Student: The target is the ligand binding domain-containing transcription regulator of the AsnC/Lrp family from Mesorhizobium, and the binder is a nanobody, with residues counted straight along each chain. The structures and the binding effects here are all computed, not measured, and could be wrong.
Target: MIQAGKTGLDDFMSISDERPIGCPQTVIVEVTAKSGKLDLLDGMKRRFLNCPQVQQCYHVTGEADFILLINTRDMGEYTSLTRQLFFKEGNVKSFRTCVIMEEVKSVGPIPL
Starting nanobody: EVQLVESGGGLVQAGGSLRLSCVASGINVELQLLAWYRQPPGNERDWVATILGGITYYADSVKGRFTVSRDNAKNTLYLQMNSLEPEDTATYYCWDVDSFIWGQGTLVTVSS
The first round is Y to V at position 57. Y57 sits in CDR2 and packs against the target's M75, on a helix. If that were the only difference from the working design, would predicted binding remain the same?

Tutor: No, it is predicted to decrease. With V57 the model no longer settles on a reliable pose, so there are no new contacts to read. A likely reason is that valine is smaller than tyrosine and has no aromatic ring to lay against M75. The working design keeps Y57.

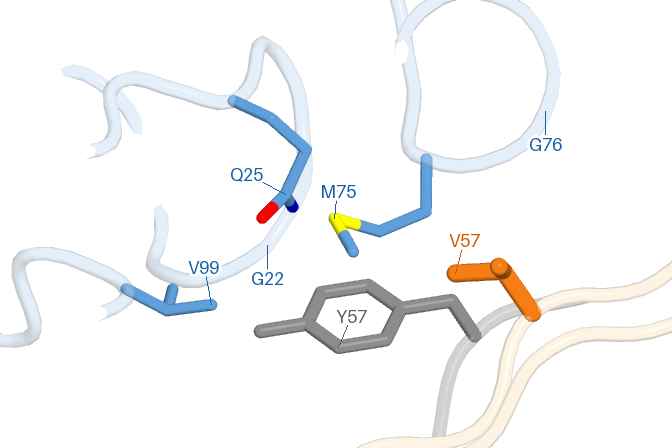
Close-up of Y57V, with the old side chain gray, the new one orange and target residues, including M75 and V99, blue. In every panel, a dashed line is a polar contact in that particular model; the description keeps to bonds found in a majority of the models.

Student: Next is L to G at position 33, in CDR1. L33 rests on the target's T97, in a strand. Does the mutation weaken or strengthen predicted binding?

Tutor: It weakens it. Again the model gives no pose worth trusting. Glycine has no side chain, so the greasy contact that leucine offered T97 is probably just gone. L33 stays.

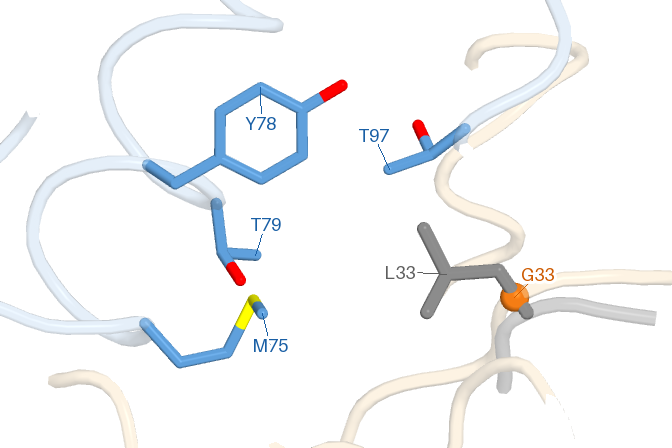
Close-up of L33G beside target residues M75, Y78, T79 and T97.

Student: This round is F to R at position 100, in CDR3. F100 touches a whole cluster on the target: T82, R83, F86, F87 and F95. Would arginine make the binder better?

Tutor: Probably not; it looks worse in the predictions, and the pose is unreliable. One plausible reason is charge: R100 would bring a positive group to a patch that already holds the target's own positive R83. F100 stays.

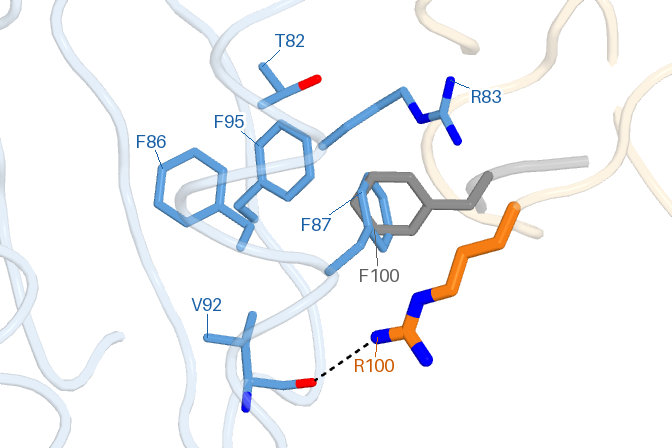
Close-up of F100R among target residues T82, R83, F86, F87, V92 and F95.

Student: Now I to V at position 55, in CDR2, where I55 packs against M101, in a target loop. Does the variant retain less predicted affinity than the working design?

Tutor: No, it retains about the same. V55 still packs on M101. Valine is only slightly smaller than isoleucine and just as greasy, which probably explains why so little changes. With no gain, I55 remains.

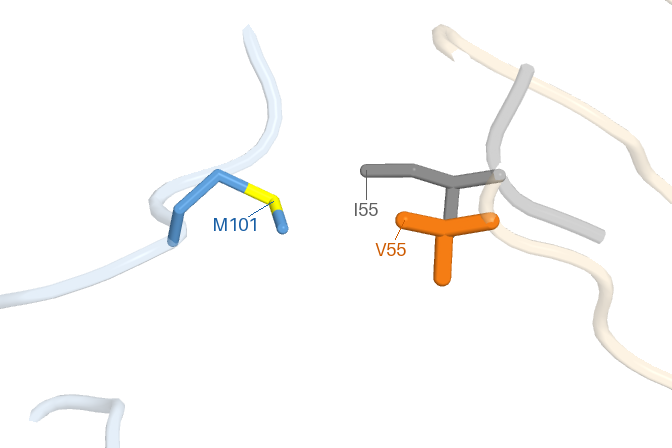
Close-up of I55V facing target residue M101.

Student: Two mutations come together here: Y to L at position 57 and F to L at position 100. Y57 packs on the target's M75, and F100 on T82, R83, F86, F87 and F95. How would you classify the effect on predicted binding: increased, decreased or unchanged?

Tutor: Decreased. Neither leucine is placed with confidence. Both swaps keep a greasy side chain but remove an aromatic ring, and that loss may matter at one site or both; the pair can't tell us which. The working design is still the starting one.

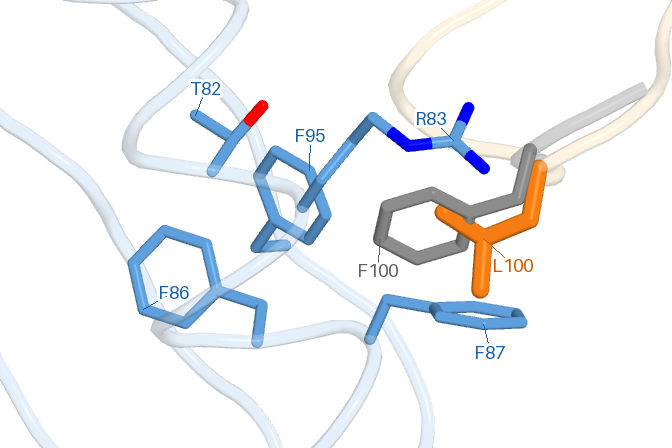
Close-up of F100L, from the double mutant, beside target residues T82, R83, F86, F87 and F95.

Student: Another pair: Y to D at position 57 and D to G at position 98, in CDR3. Y57 packs on the target's M75, while D98 only just reaches F95. Suppose someone swapped both in. Would that be an upgrade for predicted binding?

Tutor: No, more of a wash. The whole pose shifts. D57 still packs on M75 and hydrogen-bonds to the backbone of the target's G76, but it also lies near D74, and two negative charges tend to repel. G98 forms a backbone-to-backbone hydrogen bond with F95. Elsewhere, the binder's T50 gains a hydrogen bond to T79 while Y37 loses its own. Gains and losses may roughly cancel. Neither mutation is carried forward.

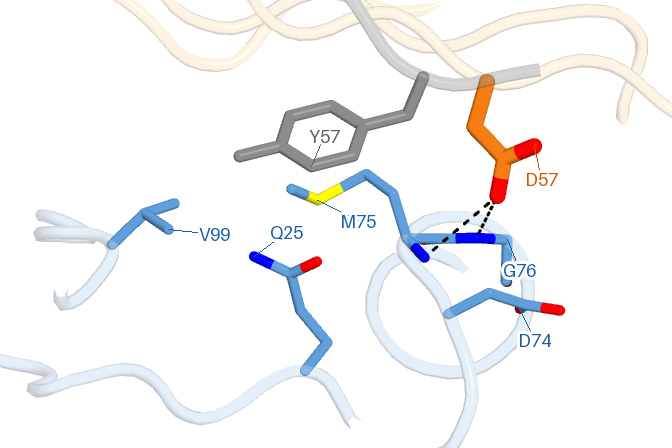
Close-up of Y57D, from the double mutant, near target residues Q25, D74, M75, G76 and V99.

Student: Here we have Y to F at position 57 with F to Q at position 100. The old contacts are as before: Y57 on the target's M75, and F100 on T82, R83, F86, F87 and F95. If this pair were the only difference, would predicted binding remain the same?

Tutor: No, it is predicted to increase. F57 packs on M75 and also on V99, in a target strand. Q100 touches fewer residues than F100 did, keeping F95 but adding a hydrogen bond to T82. Perhaps a greasy ring suits 57 and an uncharged polar group suits 100, though the pair doesn't show how much each contributes. The working design now carries F57 and Q100.

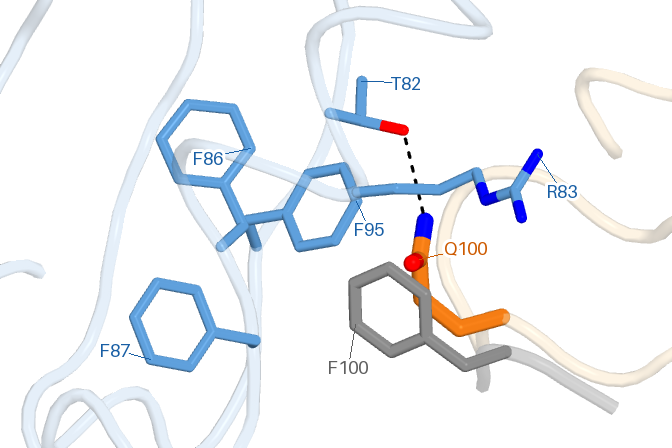
Close-up of F100Q, from the double mutant, beside target residues T82, R83, F86, F87 and F95.

Student: From that new working design, take L to A at position 33 plus L to H at position 52, in CDR2. L33 now packs on the target's M75 and T97, and L52 on V99. Does the pair weaken or strengthen predicted binding?

Tutor: It weakens it, by a large margin. A33 has no steady contact with the target, while H52 packs on C98 and V99. Some binder residues pick up contacts, such as F57 on Q25, but V97 loses T79. Alanine is probably too small to replace leucine at 33, though histidine's share of the damage can't be separated. Both leucines stay.

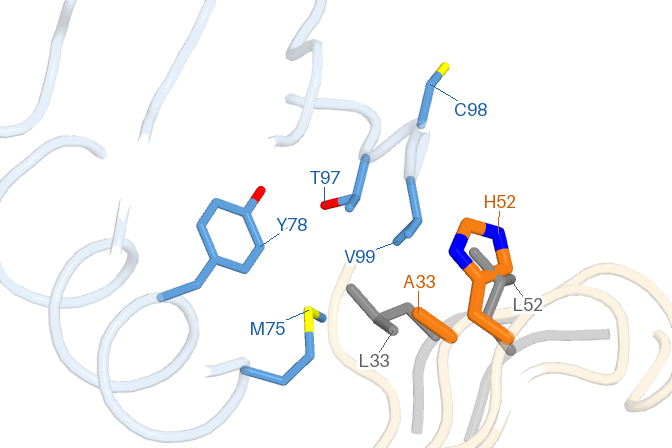
Close-up of L33A and L52H near target residues M75, Y78, T97, C98 and V99.

Student: This round pairs L to Q at position 52 with F to M at position 57. L52 packs on the target's V99, and F57 on M75 and V99. Would these make the binder better?

Tutor: Probably not; the predictions have it worse. That's awkward, because the contacts look healthy: Q52 hydrogen-bonds to the backbone of T97 and V99 and still packs on V99, and M57 keeps both of its partners. The contacts don't explain the drop, and more hydrogen bonds clearly don't guarantee a better ranking. L52 and F57 remain.

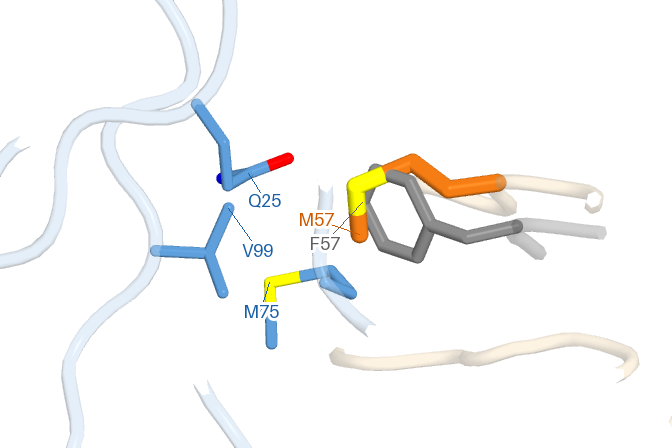
Close-up of F57M, from the double mutant, beside target residues Q25, M75 and V99.

Student: Next, L to M at position 33 with L to V at position 52. L33 packs on the target's M75 and T97, L52 on V99. Does this variant retain less predicted affinity than the working design?

Tutor: No, it retains about the same. M33 keeps M75 and T97 and adds Y78, but the smaller V52 hardly reaches V99, and the binder's V97 loses T79. The extra reach at 33 may be offset by the losses elsewhere. The working design is unchanged.

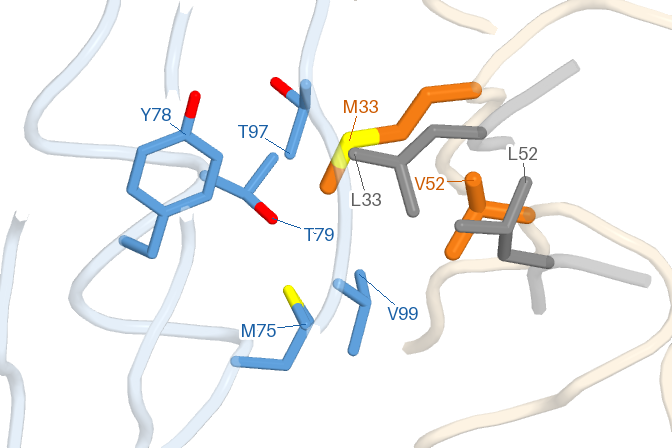
Close-up of L33M and L52V near target residues M75, Y78, T79, T97 and V99.

Student: Now F to M at position 57 with W to Y at position 95, in CDR3. F57 packs on the target's M75 and V99, W95 on T79 and R83. Classify the effect on predicted binding: increased, decreased or unchanged?

Tutor: Decreased. M57 holds M75 but loses V99, and Y95 holds T79 but loses R83. The binder's Y37 does pack on T79 now. Tyrosine is smaller than tryptophan, so reduced coverage is a reasonable guess, with the blame unassigned between the two sites. F57 and W95 stay.

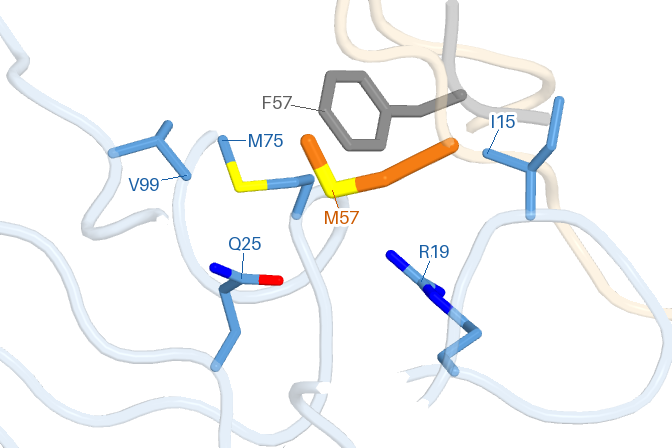
Close-up of F57M, from the double mutant, near target residues I15, R19, Q25, M75 and V99.

Student: This pair is F to A at position 57 and D to G at position 98. F57 packs on the target's M75 and V99, and D98 now hydrogen-bonds to T97. Suppose someone swapped them in. Would that be an upgrade for predicted binding?

Tutor: No, a downgrade, and a large one. The model finds no dependable pose. Both replacements strip away side chains that were making contact, which is probably costly, but the round can't divide the cost between them. The working design keeps F57 and D98.

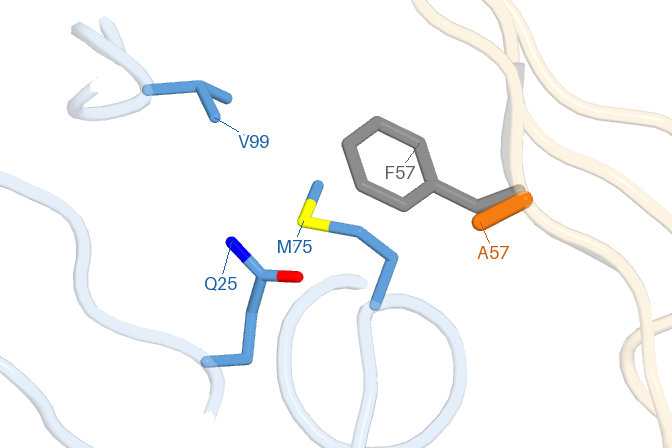
Close-up of F57A, laid onto the earlier design's pose, with target residues Q25, M75 and V99.

Student: A single mutation this time: D to Y at position 98, where D98 hydrogen-bonds to the target's T97. If it were the only difference, would predicted binding remain the same?

Tutor: No, it is predicted to increase. Y98 packs on F95 and R96 and hydrogen-bonds to the backbone of T97. The binder's L52 also gains T97 and Q100 gains F87, while W95 loses R83. Tyrosine is both aromatic and polar, and this site seems to use both traits. Y98 joins the working design.

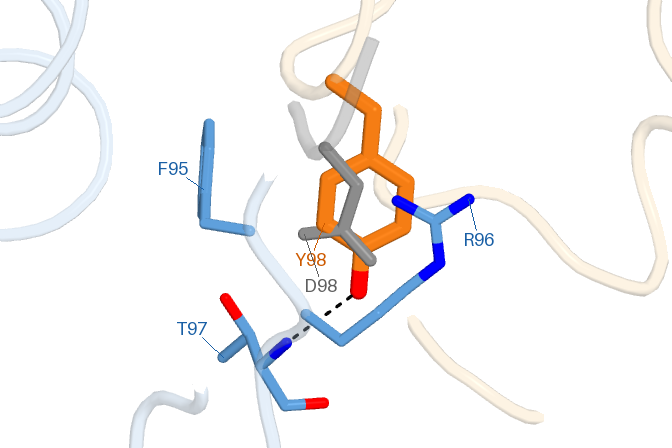
Close-up of D98Y beside target residues F95, R96 and T97.

Student: So what about Y to W at that same position 98? Y98 packs on the target's F95 and R96 and bonds to the backbone of T97. Does tryptophan weaken or strengthen predicted binding?

Tutor: It weakens it, sharply. W98 packs on K88, K93, S94 and F95 instead, and the hydrogen bond to T97 is lost. The binder's Y37 also loses its hydrogen bond to T79, and W95 its packing there. Tryptophan is bulkier and has no hydroxyl, so it may not fit the role tyrosine plays. Y98 stays.

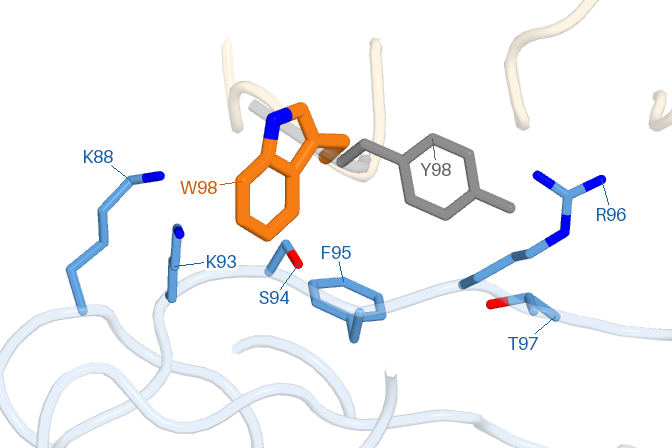
Close-up of Y98W near target residues K88, K93, S94, F95, R96 and T97.

Student: This round joins L to I at position 52 with G to D at position 53, both in CDR2. L52 packs on the target's T97, and G53 has no steady contact. Would the pair make the binder better?

Tutor: Probably, yes. Yet I52 still packs on T97, and D53 still has no steady contact with the target, so the listed contacts don't explain the predicted gain. Nor can we say which mutation earns it. Both enter the working design.

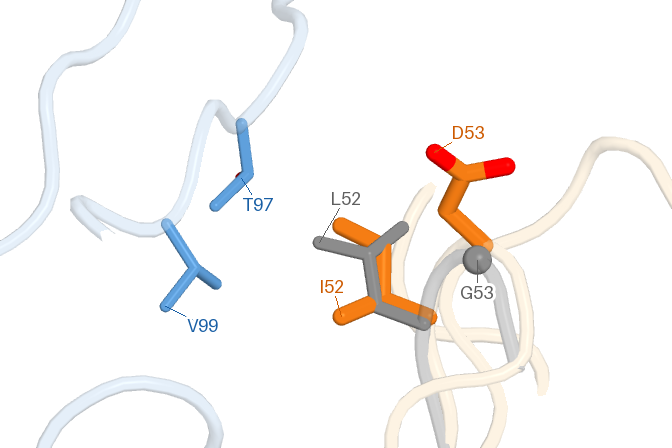
Close-up of L52I and G53D near target residues T97 and V99.

Student: Now I to L at position 52, with Y to R at position 98. I52 packs on the target's T97; Y98 packs on F95 and R96 and bonds to the backbone of T97. Does this variant retain less predicted affinity than the working design?

Tutor: Yes, it retains far less. L52 still packs on T97, but R98 only grazes F87, S94 and F95, though the binder's V97 gains F95. Arginine's positive charge is probably a poor match so near the target's R96, although the change at 52 came along with it. I52 and Y98 stay.

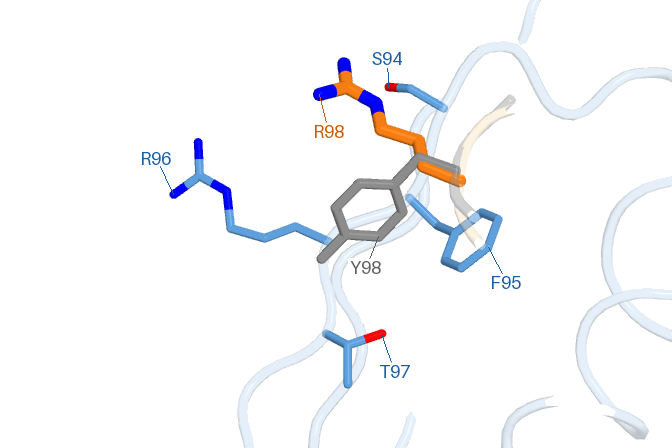
Close-up of Y98R, from the double mutant, near target residues S94, F95, R96 and T97.

Student: Which design does that leave as the best?

Tutor: The one carrying F57, Q100, Y98, I52 and D53, which is predicted to bind far better than the start.
Final design: EVQLVESGGGLVQAGGSLRLSCVASGINVELQLLAWYRQPPGNERDWVATIIDGITFYADSVKGRFTVSRDNAKNTLYLQMNSLEPEDTATYYCWDVYSQIWGQGTLVTVSS

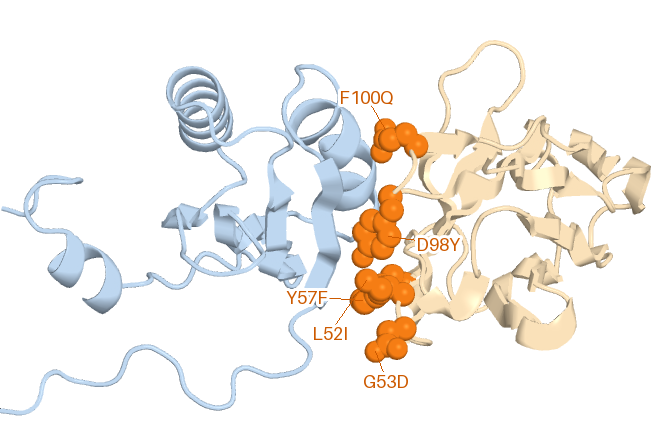
The whole final complex, target pale blue and binder pale orange, with the side chains that differ from the start as orange spheres.

Student: Then what does this target want from a binder?

Tutor: The predictions favor a greasy face with a few well-placed polar groups. At 57, phenylalanine against the target's M75 and V99 looks best; valine alone fares worse, and leucine, methionine and alanine sit only in losing pairs. At 33, keep leucine or perhaps methionine, and avoid glycine. At 55, isoleucine or valine serves for M101. At 52, a greasy side chain near T97 seems suitable, with isoleucine favored only alongside D53.

At 98, tyrosine stands out, packing on F95 and R96 while bonding to T97's backbone; tryptophan looks poor, and arginine does too, in a pair. At 100, glutamine bonds to T82 and packs on R83 and F87, whereas arginine is best avoided near R83. W95 on T79 is worth keeping, though its only test was in a pair. Y37, W47, T50 and V97 also touch the target's helix around M75 to T82, but no round changes them, so their importance is an expectation, not a tested lesson.